Designing a minibinder against a bacterial DUF1257 domain-containing protein

The binder covers a surface of this bacterial DUF1257 domain-containing protein where a helix runs beside an exposed β-strand. The strand offers backbone hydrogen bonds, and the side chains between strand and helix form a hydrophobic strip bordered by charges.

Target sequence: MSHFTQVETKINDLVALKAALEELGLQFEEAAEDQLVKVRGWKGSTLTAEAKIKASKSYDIGLQLTEEGTYKLVADWWGIEEETNEEAAKIQQRIVQCYAKHKVKAEVAKQGFTLDEEQVEADGTIRLSVSRW

Starting binder: MKKEIIEIKLKVTFYLDPELSEEVVEKNIDAIRRFVREVDNGGPVWTEENDNYRIEPVKKVKKK

A model of the two together, with the target as the first chain:
């Protein structure tokens, strides 16, 4: 009964996403122009997407572009949870949080700020301090 | 040569919790853009703080 399900996101910046995935140690593959990548699911099932994240040995998270220019995350989340022993929601949260950090870092750099401090607090909150002269 | 240099420092701290929404990300980015625009246009600068960020004003630093 395993199958692919989708999670809506507002992710629209693959540069920030790639930086986040690199930091998290997650492999990322984009399809070449006019092509799609295969997203692996349970028992060899697949679907296609504009990009994918290698979520585990056997499973991928697909990124499918919406009409609004955002990406939805499409995966066999049950299979990923079983193979990784981690809740899908926590995997998704980690990706979104790290993506947000890189989006903010890119914007502050564009505005002439420099990074002063980056720390993870006890509750998992990322504290990011920047300054500009 | 005698010179007094007045420098203005803007400090911003972001708080990105594990369960944040992308809407909060967009608001943080918009806040940076607005704050910088106001400073660049010579507007008044105050500390602005909420659960997602703290923007601290002007810090005068004297240099030789």
């Amino acid at each position: 009964m395993s199958h692919f399900t989708q999670v809506e996101t507002k992710i629209n910046d693959l540069v920030a996403l790639k930086a986040a995935l690199e930091e998290l140690g997650l492999q990322f593959e984009e399809a070449a122009e006019d092509q799609l990548v295969k997203v692996r699911g349970w028992k060899g099932s697949t679907l296609t997407a504009e990009a994918k994240i290698k979520a585990s040995k056997s499973y991928d998270i697909g990124l499918q572009l919406t009409e609004e220019g955002t990406y939805k995350l499409v995966a066999d989340w049950w299979g990923i949870e079983e193979e990784t022993n981690e809740e899908a929601a926590k995997i998704q949260q980690r990706i979104v949080q790290c993506y947000a950090k890189h989006k903010v870092k890119a914007e502050v750099a564009k505005q002439g700020f420099t990074l002063d401090e980056e720390q993870v607090e006890a509750d998992g909150t990322i504290r990011l301090s920047v300054s500009r002269w | 040569m005698k010179k007094e240099i007045i420098e203005i420092k803007l400090k911003v701290t972001f708080y990105l919790d594990p369960e944040l929404s992308e809407e909060v990300v967009e608001k943080n980015i918009d806040a940076i853009r607005r704050f910088v625009r106001e400073v660049d246009n010579g507007g008044p600068v105050w500390t602005e703080e909420n659960d997602n960020y703290r923007i601290e004003p002007v810090k005068k630093v004297k240099k030789k």

The binder's first strand pairs with the target strand, with backbone hydrogen bonds from binder Leu10, Val12, Phe14 and Leu16 to target Arg132, Val130, Leu128 and Ile126, respectively. The binder's first helix lies along the target helix. All structures and binding outcomes here are predictions, with no affinity measurements behind them.

Each variant mutates the binder and is compared with the parent sequence, meaning the best design so far. Its mutations are carried forward only if predicted affinity increases.

1. With L16F+D17H+I32A, predicted affinity decreases sharply. In the parent sequence, Leu16 rests against target Lys101 and makes backbone hydrogen bonds to target Gln97 and Ile126. Binder Ile32 meets target Phe113, while binder Asp17 only grazes the surface. The variant cannot be placed reliably on the target, and the effects of its mutations cannot be separated.

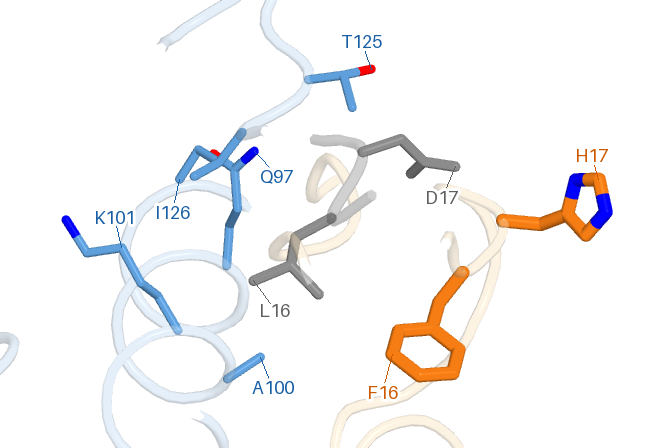
L16F+D17H overlaid on the parent pose near target Gln97, Lys101 and Ile126, with old side chains gray, new ones orange and target residues blue. Throughout, dashed lines are the polar contacts of just the one model drawn; only those that persist from model to model count as bonds in the text.

2. E7Y+L16F+R33K brings a large decrease in predicted affinity, and no dependable binding mode emerges. Besides Leu16, the binder gives up Glu7, which lies against target Trp133, and Arg33, which forms a salt bridge with target Glu107. L16F is shared with the previous variant and is therefore a suspect, though neither variant isolates it.

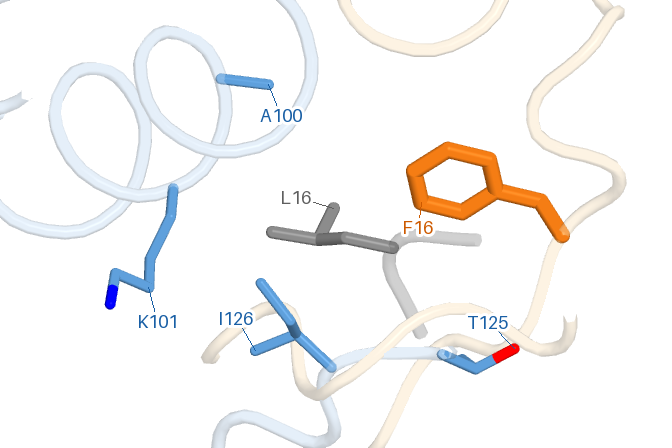
L16F overlaid on the parent pose among target Ala100, Lys101, Thr125 and Ile126.

3. L16Q alone decreases predicted affinity steeply. The glutamine keeps no consistent contact with the target, and the binder shifts. Losses extend along the strand, including the backbone hydrogen bond from binder Leu10 to target Arg132 and the packing of binder Val12 against target Phe113. Leucine probably provides a hydrophobic anchor that a polar amide cannot replace.

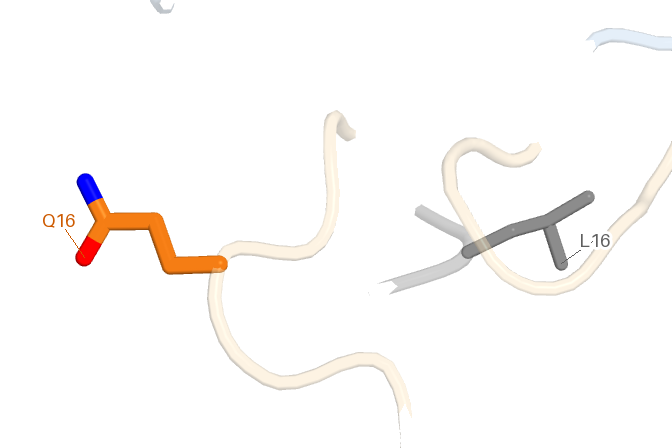
L16Q, with the parent binder overlaid on the variant's pose.

4. For K11Y, predicted affinity decreases greatly. Binder Lys11 sits in the pairing strand but only brushes target Val130 and Ser131. Even so, the tyrosine variant has no well-defined position on the target. These sparse contacts do not explain the result.

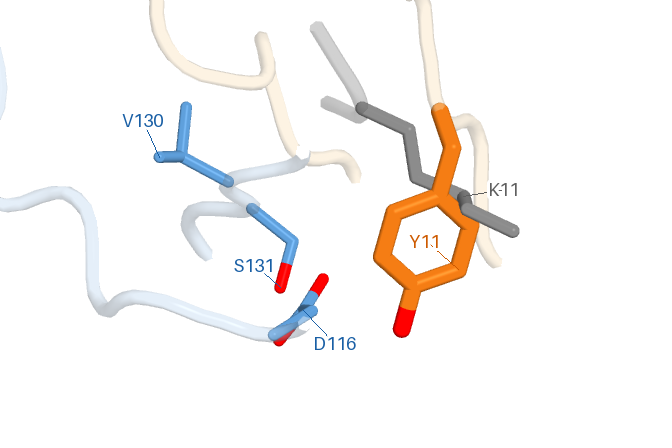
K11Y overlaid on the parent pose near target Asp116, Val130 and Ser131.

5. E22M increases predicted affinity, and this variant becomes the parent sequence. Near the start of the binder helix, Glu22 lies against target Lys10 and Val96, whereas methionine contacts target Lys10 and Tyr99. A flexible, nonpolar side chain plausibly suits the aromatic ring and the lysine's hydrocarbon stem better than a carboxylate, which is costly to shield from water.

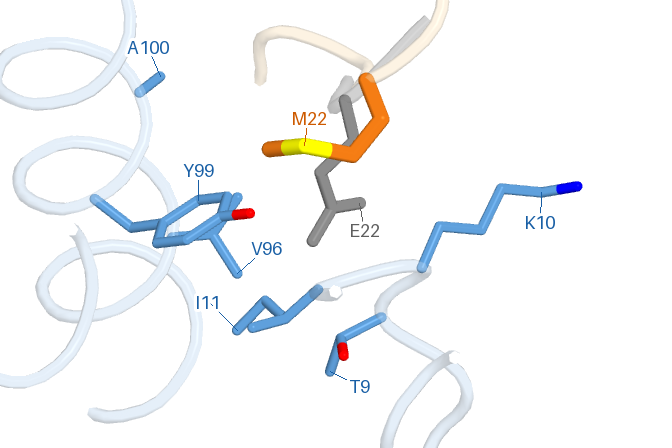
E22M beside target Lys10, Val96, Tyr99 and Ala100.

6. K9S+L10F+D17E produces a large decrease in predicted affinity. Binder Ser9 still reaches target Trp133 but loses the lysine's contact with target Ser131. Binder Phe10 retains the leucine's packing and backbone hydrogen bond, and Glu17 remains peripheral. Elsewhere, binder Val58 gains target Trp133 and binder Val36 loses target Arg132. Such modest changes leave the size of the decrease unexplained.

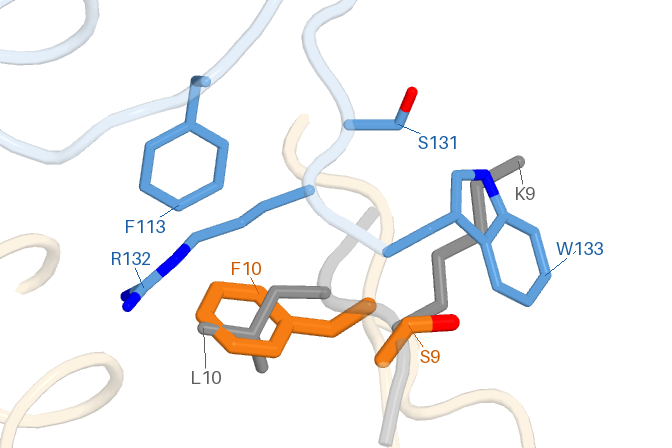
K9S+L10F with target Phe113, Ser131, Arg132 and Trp133.

7. With Y15S+I29Y+K60M, predicted affinity decreases sharply. Binder Ser15 hydrogen-bonds to target Arg127 where the tyrosine packed against it. Binder Tyr29 adds target Val104 to its neighbours, but Met60 lets go of target Trp133, and binder Thr13 loses its hydrogen bond to target Ser129. Lost packing along the target strand may outweigh the gains, or the bulkier Tyr29 may fit poorly.

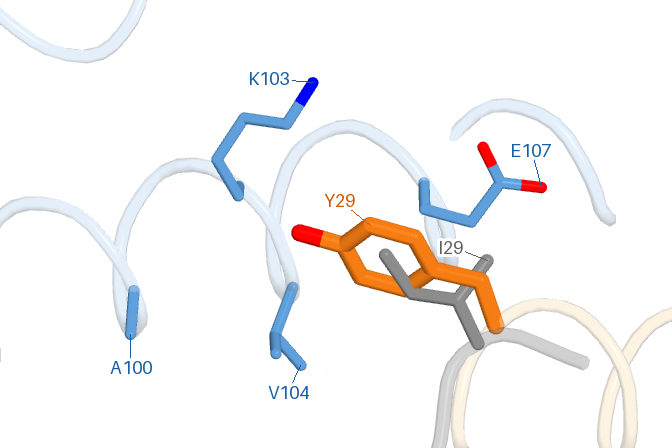
I29Y against target Ala100, Lys103, Val104 and Glu107.

8. K9L leaves predicted affinity essentially unchanged, so the parent sequence stays. Leucine keeps the contact with target Trp133 while dropping the one with target Ser131. A positive charge therefore seems dispensable here, perhaps because leucine offers the indole ring a surface much like the lysine's aliphatic stem.

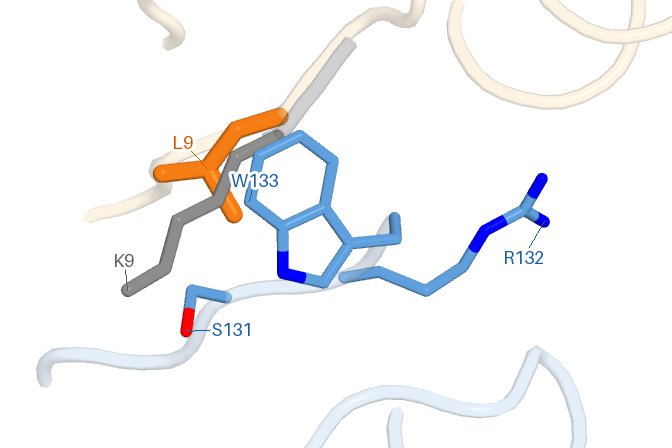
K9L next to target Ser131, Arg132 and Trp133.

9. L10Q decreases predicted affinity. The backbone hydrogen bond to target Arg132 survives, but the side chain no longer sits against target Phe113. This suggests that strand pairing is only part of what this position contributes, and that nonpolar contact with the aromatic ring also matters.

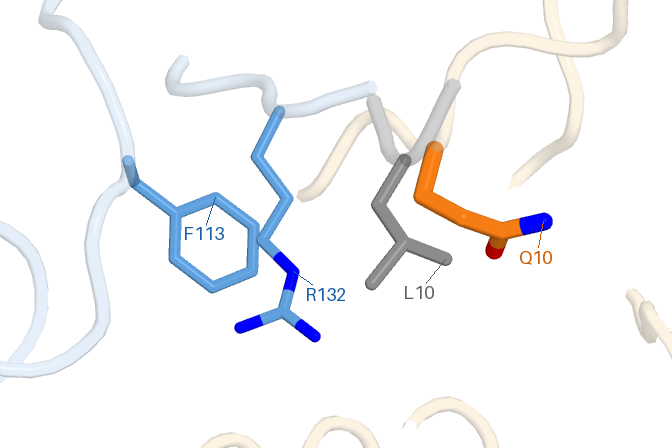
L10Q with target Phe113 and Arg132.

10. After V12M, predicted affinity is about the same, and the parent sequence keeps valine. Methionine preserves the contact with target Phe113 and the backbone hydrogen bond to target Val130, though not the packing against it. The binder helix adjusts, with Ile32 trading target Phe113 for Glu107. The site apparently accommodates a longer, flexible hydrophobic residue without benefiting from it.

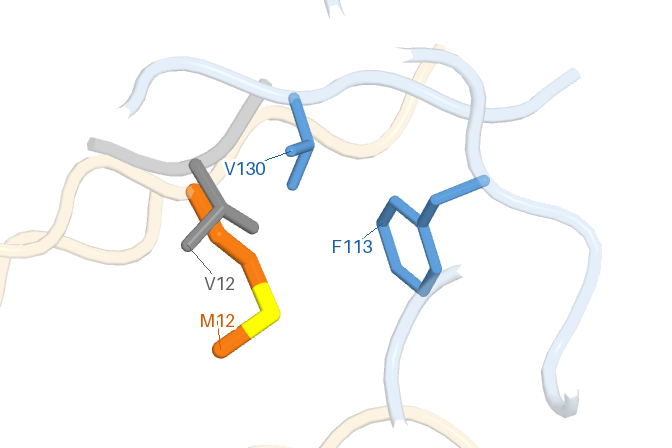
V12M beside target Phe113 and Val130.

11. L16I gives a decrease in predicted affinity. Isoleucine keeps the backbone hydrogen bonds and the contact with target Lys101, and even adds target Ala100, but binder Leu20 loses target Gln97. Since leucine and isoleucine are isomers, shape is the likely cause: branching closer to the backbone may disturb the packing of the adjacent binder loop.

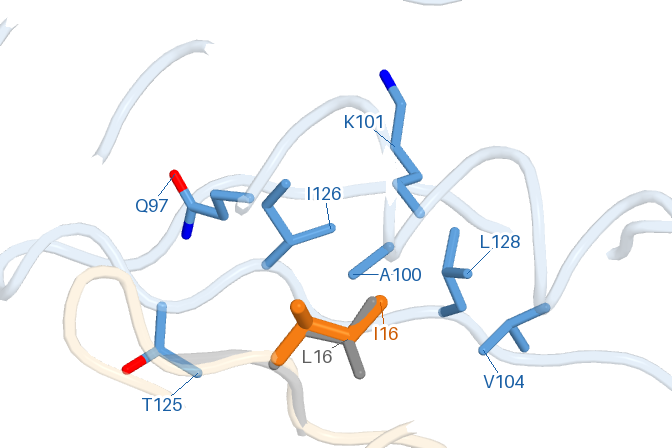
L16I among target Gln97, Ala100, Lys101 and Ile126.

12. K11T+T13V+I29Y decreases predicted affinity greatly, leaving no trustworthy model of the complex. In the parent sequence, Thr13 lies against target Arg127 and hydrogen-bonds to target Ser129. Valine has a similar shape but lacks the hydroxyl. That may matter, although binder position 11 has already proved sensitive and I29Y also accompanies the decrease in variant 7.

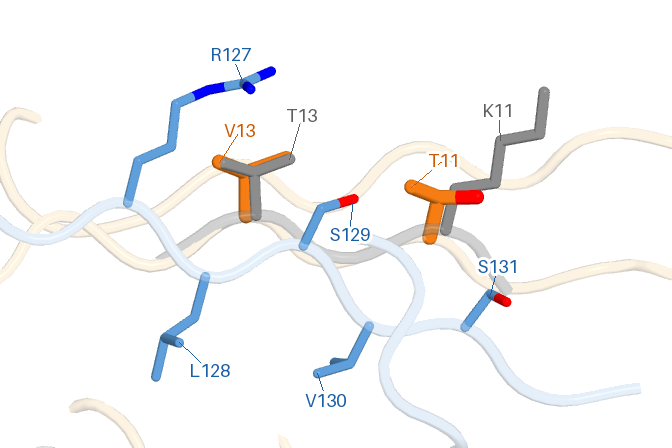
K11T+T13V opposite the target strand from Arg127 to Ser131.

13. For L10G+F14Y+E19I, the decrease in predicted affinity is large, and the binder's placement becomes uncertain. Glycine removes the side chain that covers target Phe113 and tends to destabilize strands. Tyrosine adds a hydroxyl where binder Phe14 faces nonpolar target residues, including Val104 and Val108. Either could be costly, whereas binder Glu19 only skims target Gln93.

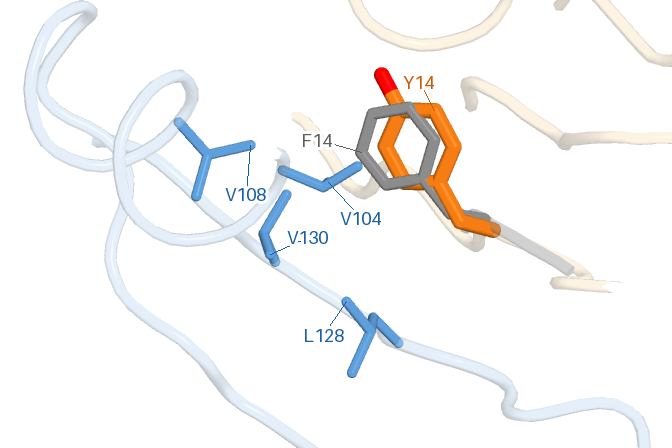
F14Y among target Val104, Val108, Leu128 and Val130.

14. V12R+V25I+I32V sharply decreases predicted affinity, with no clear bound arrangement. The parent's contacts here are all hydrophobic: Val12 with target Phe113 and Val130, Val25 with target Ala100, and Ile32 with target Val108 and Phe113. Placing a charged arginine in this strip is a likely problem, but the conservative helix mutations may contribute.

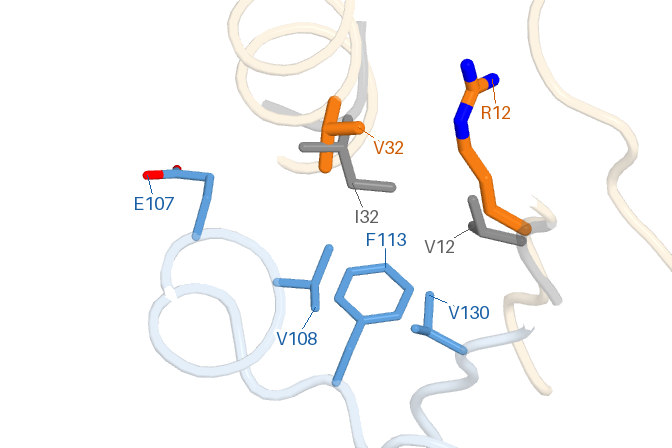
V12R+I32V near target Glu107, Val108, Phe113 and Val130.

15. With V12W+T13N+I29R, predicted affinity decreases steeply, and the complex cannot be modelled with confidence. Tryptophan may be too bulky for a site that accepts valine or methionine. The variant also alters the binder's hydrogen-bond partner for target Ser129 and puts a charge where binder Ile29 meets target Lys103 and Glu107, so the cause remains open.

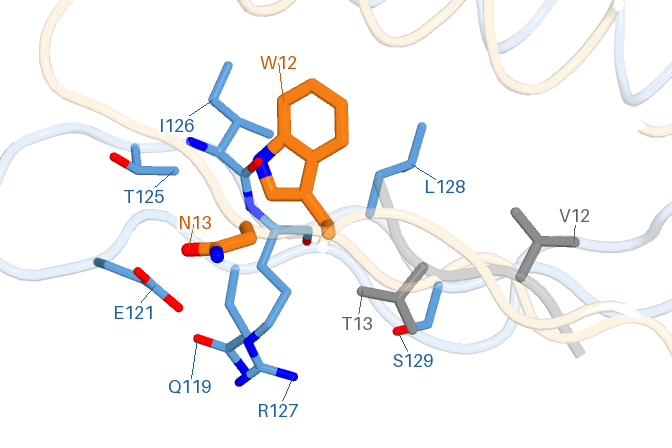
V12W+T13N overlaid on the parent pose, with target Gln119, Glu121 and Thr125 through Ser129.

16. K9L+Y15W+I32F increases predicted affinity, and these mutations join E22M in the parent sequence. Binder Phe32 keeps the isoleucine's contacts with target Val108 and Phe113 and extends to target Glu107 and Gln111. Binder Trp15 covers target Thr125 as well as Arg127, while binder Leu9 retains the lysine's partners. Nearby packing is redistributed: binder Leu16 and Met22 gain target Ala100, while binder Val12 loses target Phe113 and binder Phe14 loses target Val108. Because K9L alone is neutral, the larger aromatic surfaces probably account for the increase, though neither is tested alone.

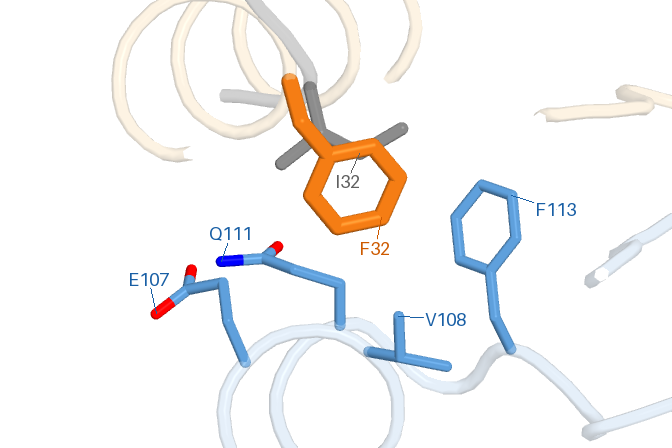
I32F against target Glu107, Val108, Gln111 and Phe113.

17. E7K leads to a decrease in predicted affinity. Lysine still lies against target Trp133, but binder Leu9 loses target Ser131 and binder Val12 loses its packing with target Val130. Reversing the charge may subtly reseat the strand, although no lost salt bridge accounts for the effect.

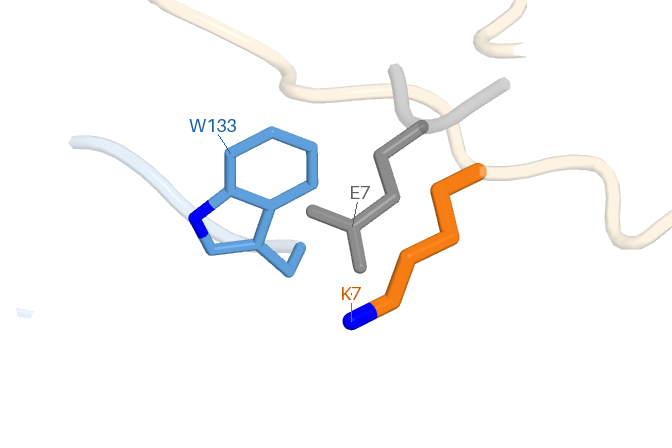
E7K beside target Trp133.

18. F14A+R33F+K60R decreases predicted affinity greatly, and no reliable pose remains. Alanine removes the ring that meets target Val104, and phenylalanine cannot reproduce the salt bridge from binder Arg33 to target Glu107. Both are plausible causes, and neither can be separated from the milder change at binder Lys60, which contacts target Trp133.

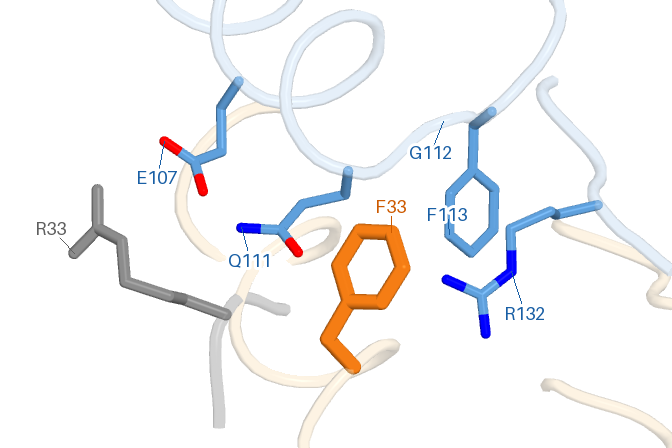
R33F overlaid on the parent pose near target Glu107, Gln111, Phe113 and Arg132.

The best design is variant 16, which carries K9L+Y15W+E22M+I32F and has a much higher predicted affinity than the starting binder.

Final sequence: MKKEIIEILLKVTFWLDPELSMEVVEKNIDAFRRFVREVDNGGPVWTEENDNYRIEPVKKVKKK

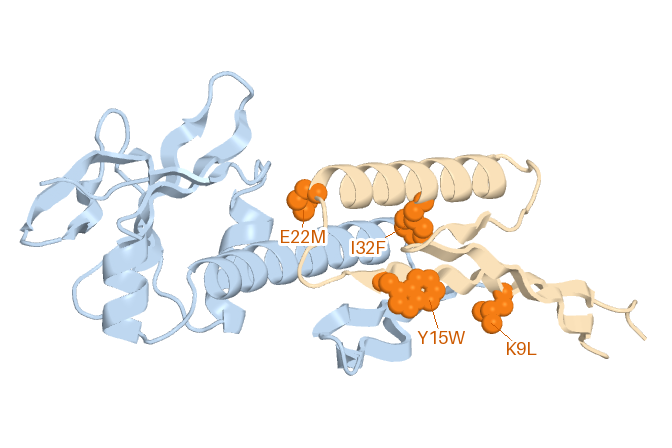
The final complex, with the target pale blue, the binder pale orange and side chains that differ from the start as orange spheres.

Against this target, the predictions favor a binder strand that pairs with target Ile126 through Arg132 and carries hydrophobic side chains at positions 10, 12, 14 and 16. Single mutations support leucine at binder positions 10 and 16 and either valine or methionine at 12. The case for binder Phe14 rests on its contacts and on combined mutations. On the strand's other face, glutamate is preferred to lysine at 7 and lysine to tyrosine at 11, position 9 accepts lysine or leucine, and the best design lays Trp15 over target Thr125 and Arg127.

In the binder helix, the predictions favor methionine at 22, against target Tyr99. The best design also places Ile29 against the target helix and Phe32 beside target Val108 and Phe113, with salt bridges from binder Arg33 to target Glu107 and from binder Asp40 to target Arg132.

The clearest things to avoid are polar replacements for binder Leu10 and Leu16, β-branching at 16, tyrosine at 11 and charge reversal at 7. With less certainty, since the evidence comes from combinations, the predictions also disfavor charged or very bulky residues at 12, phenylalanine at 16, and the replacement of binder Phe14, Ile29 or Arg33.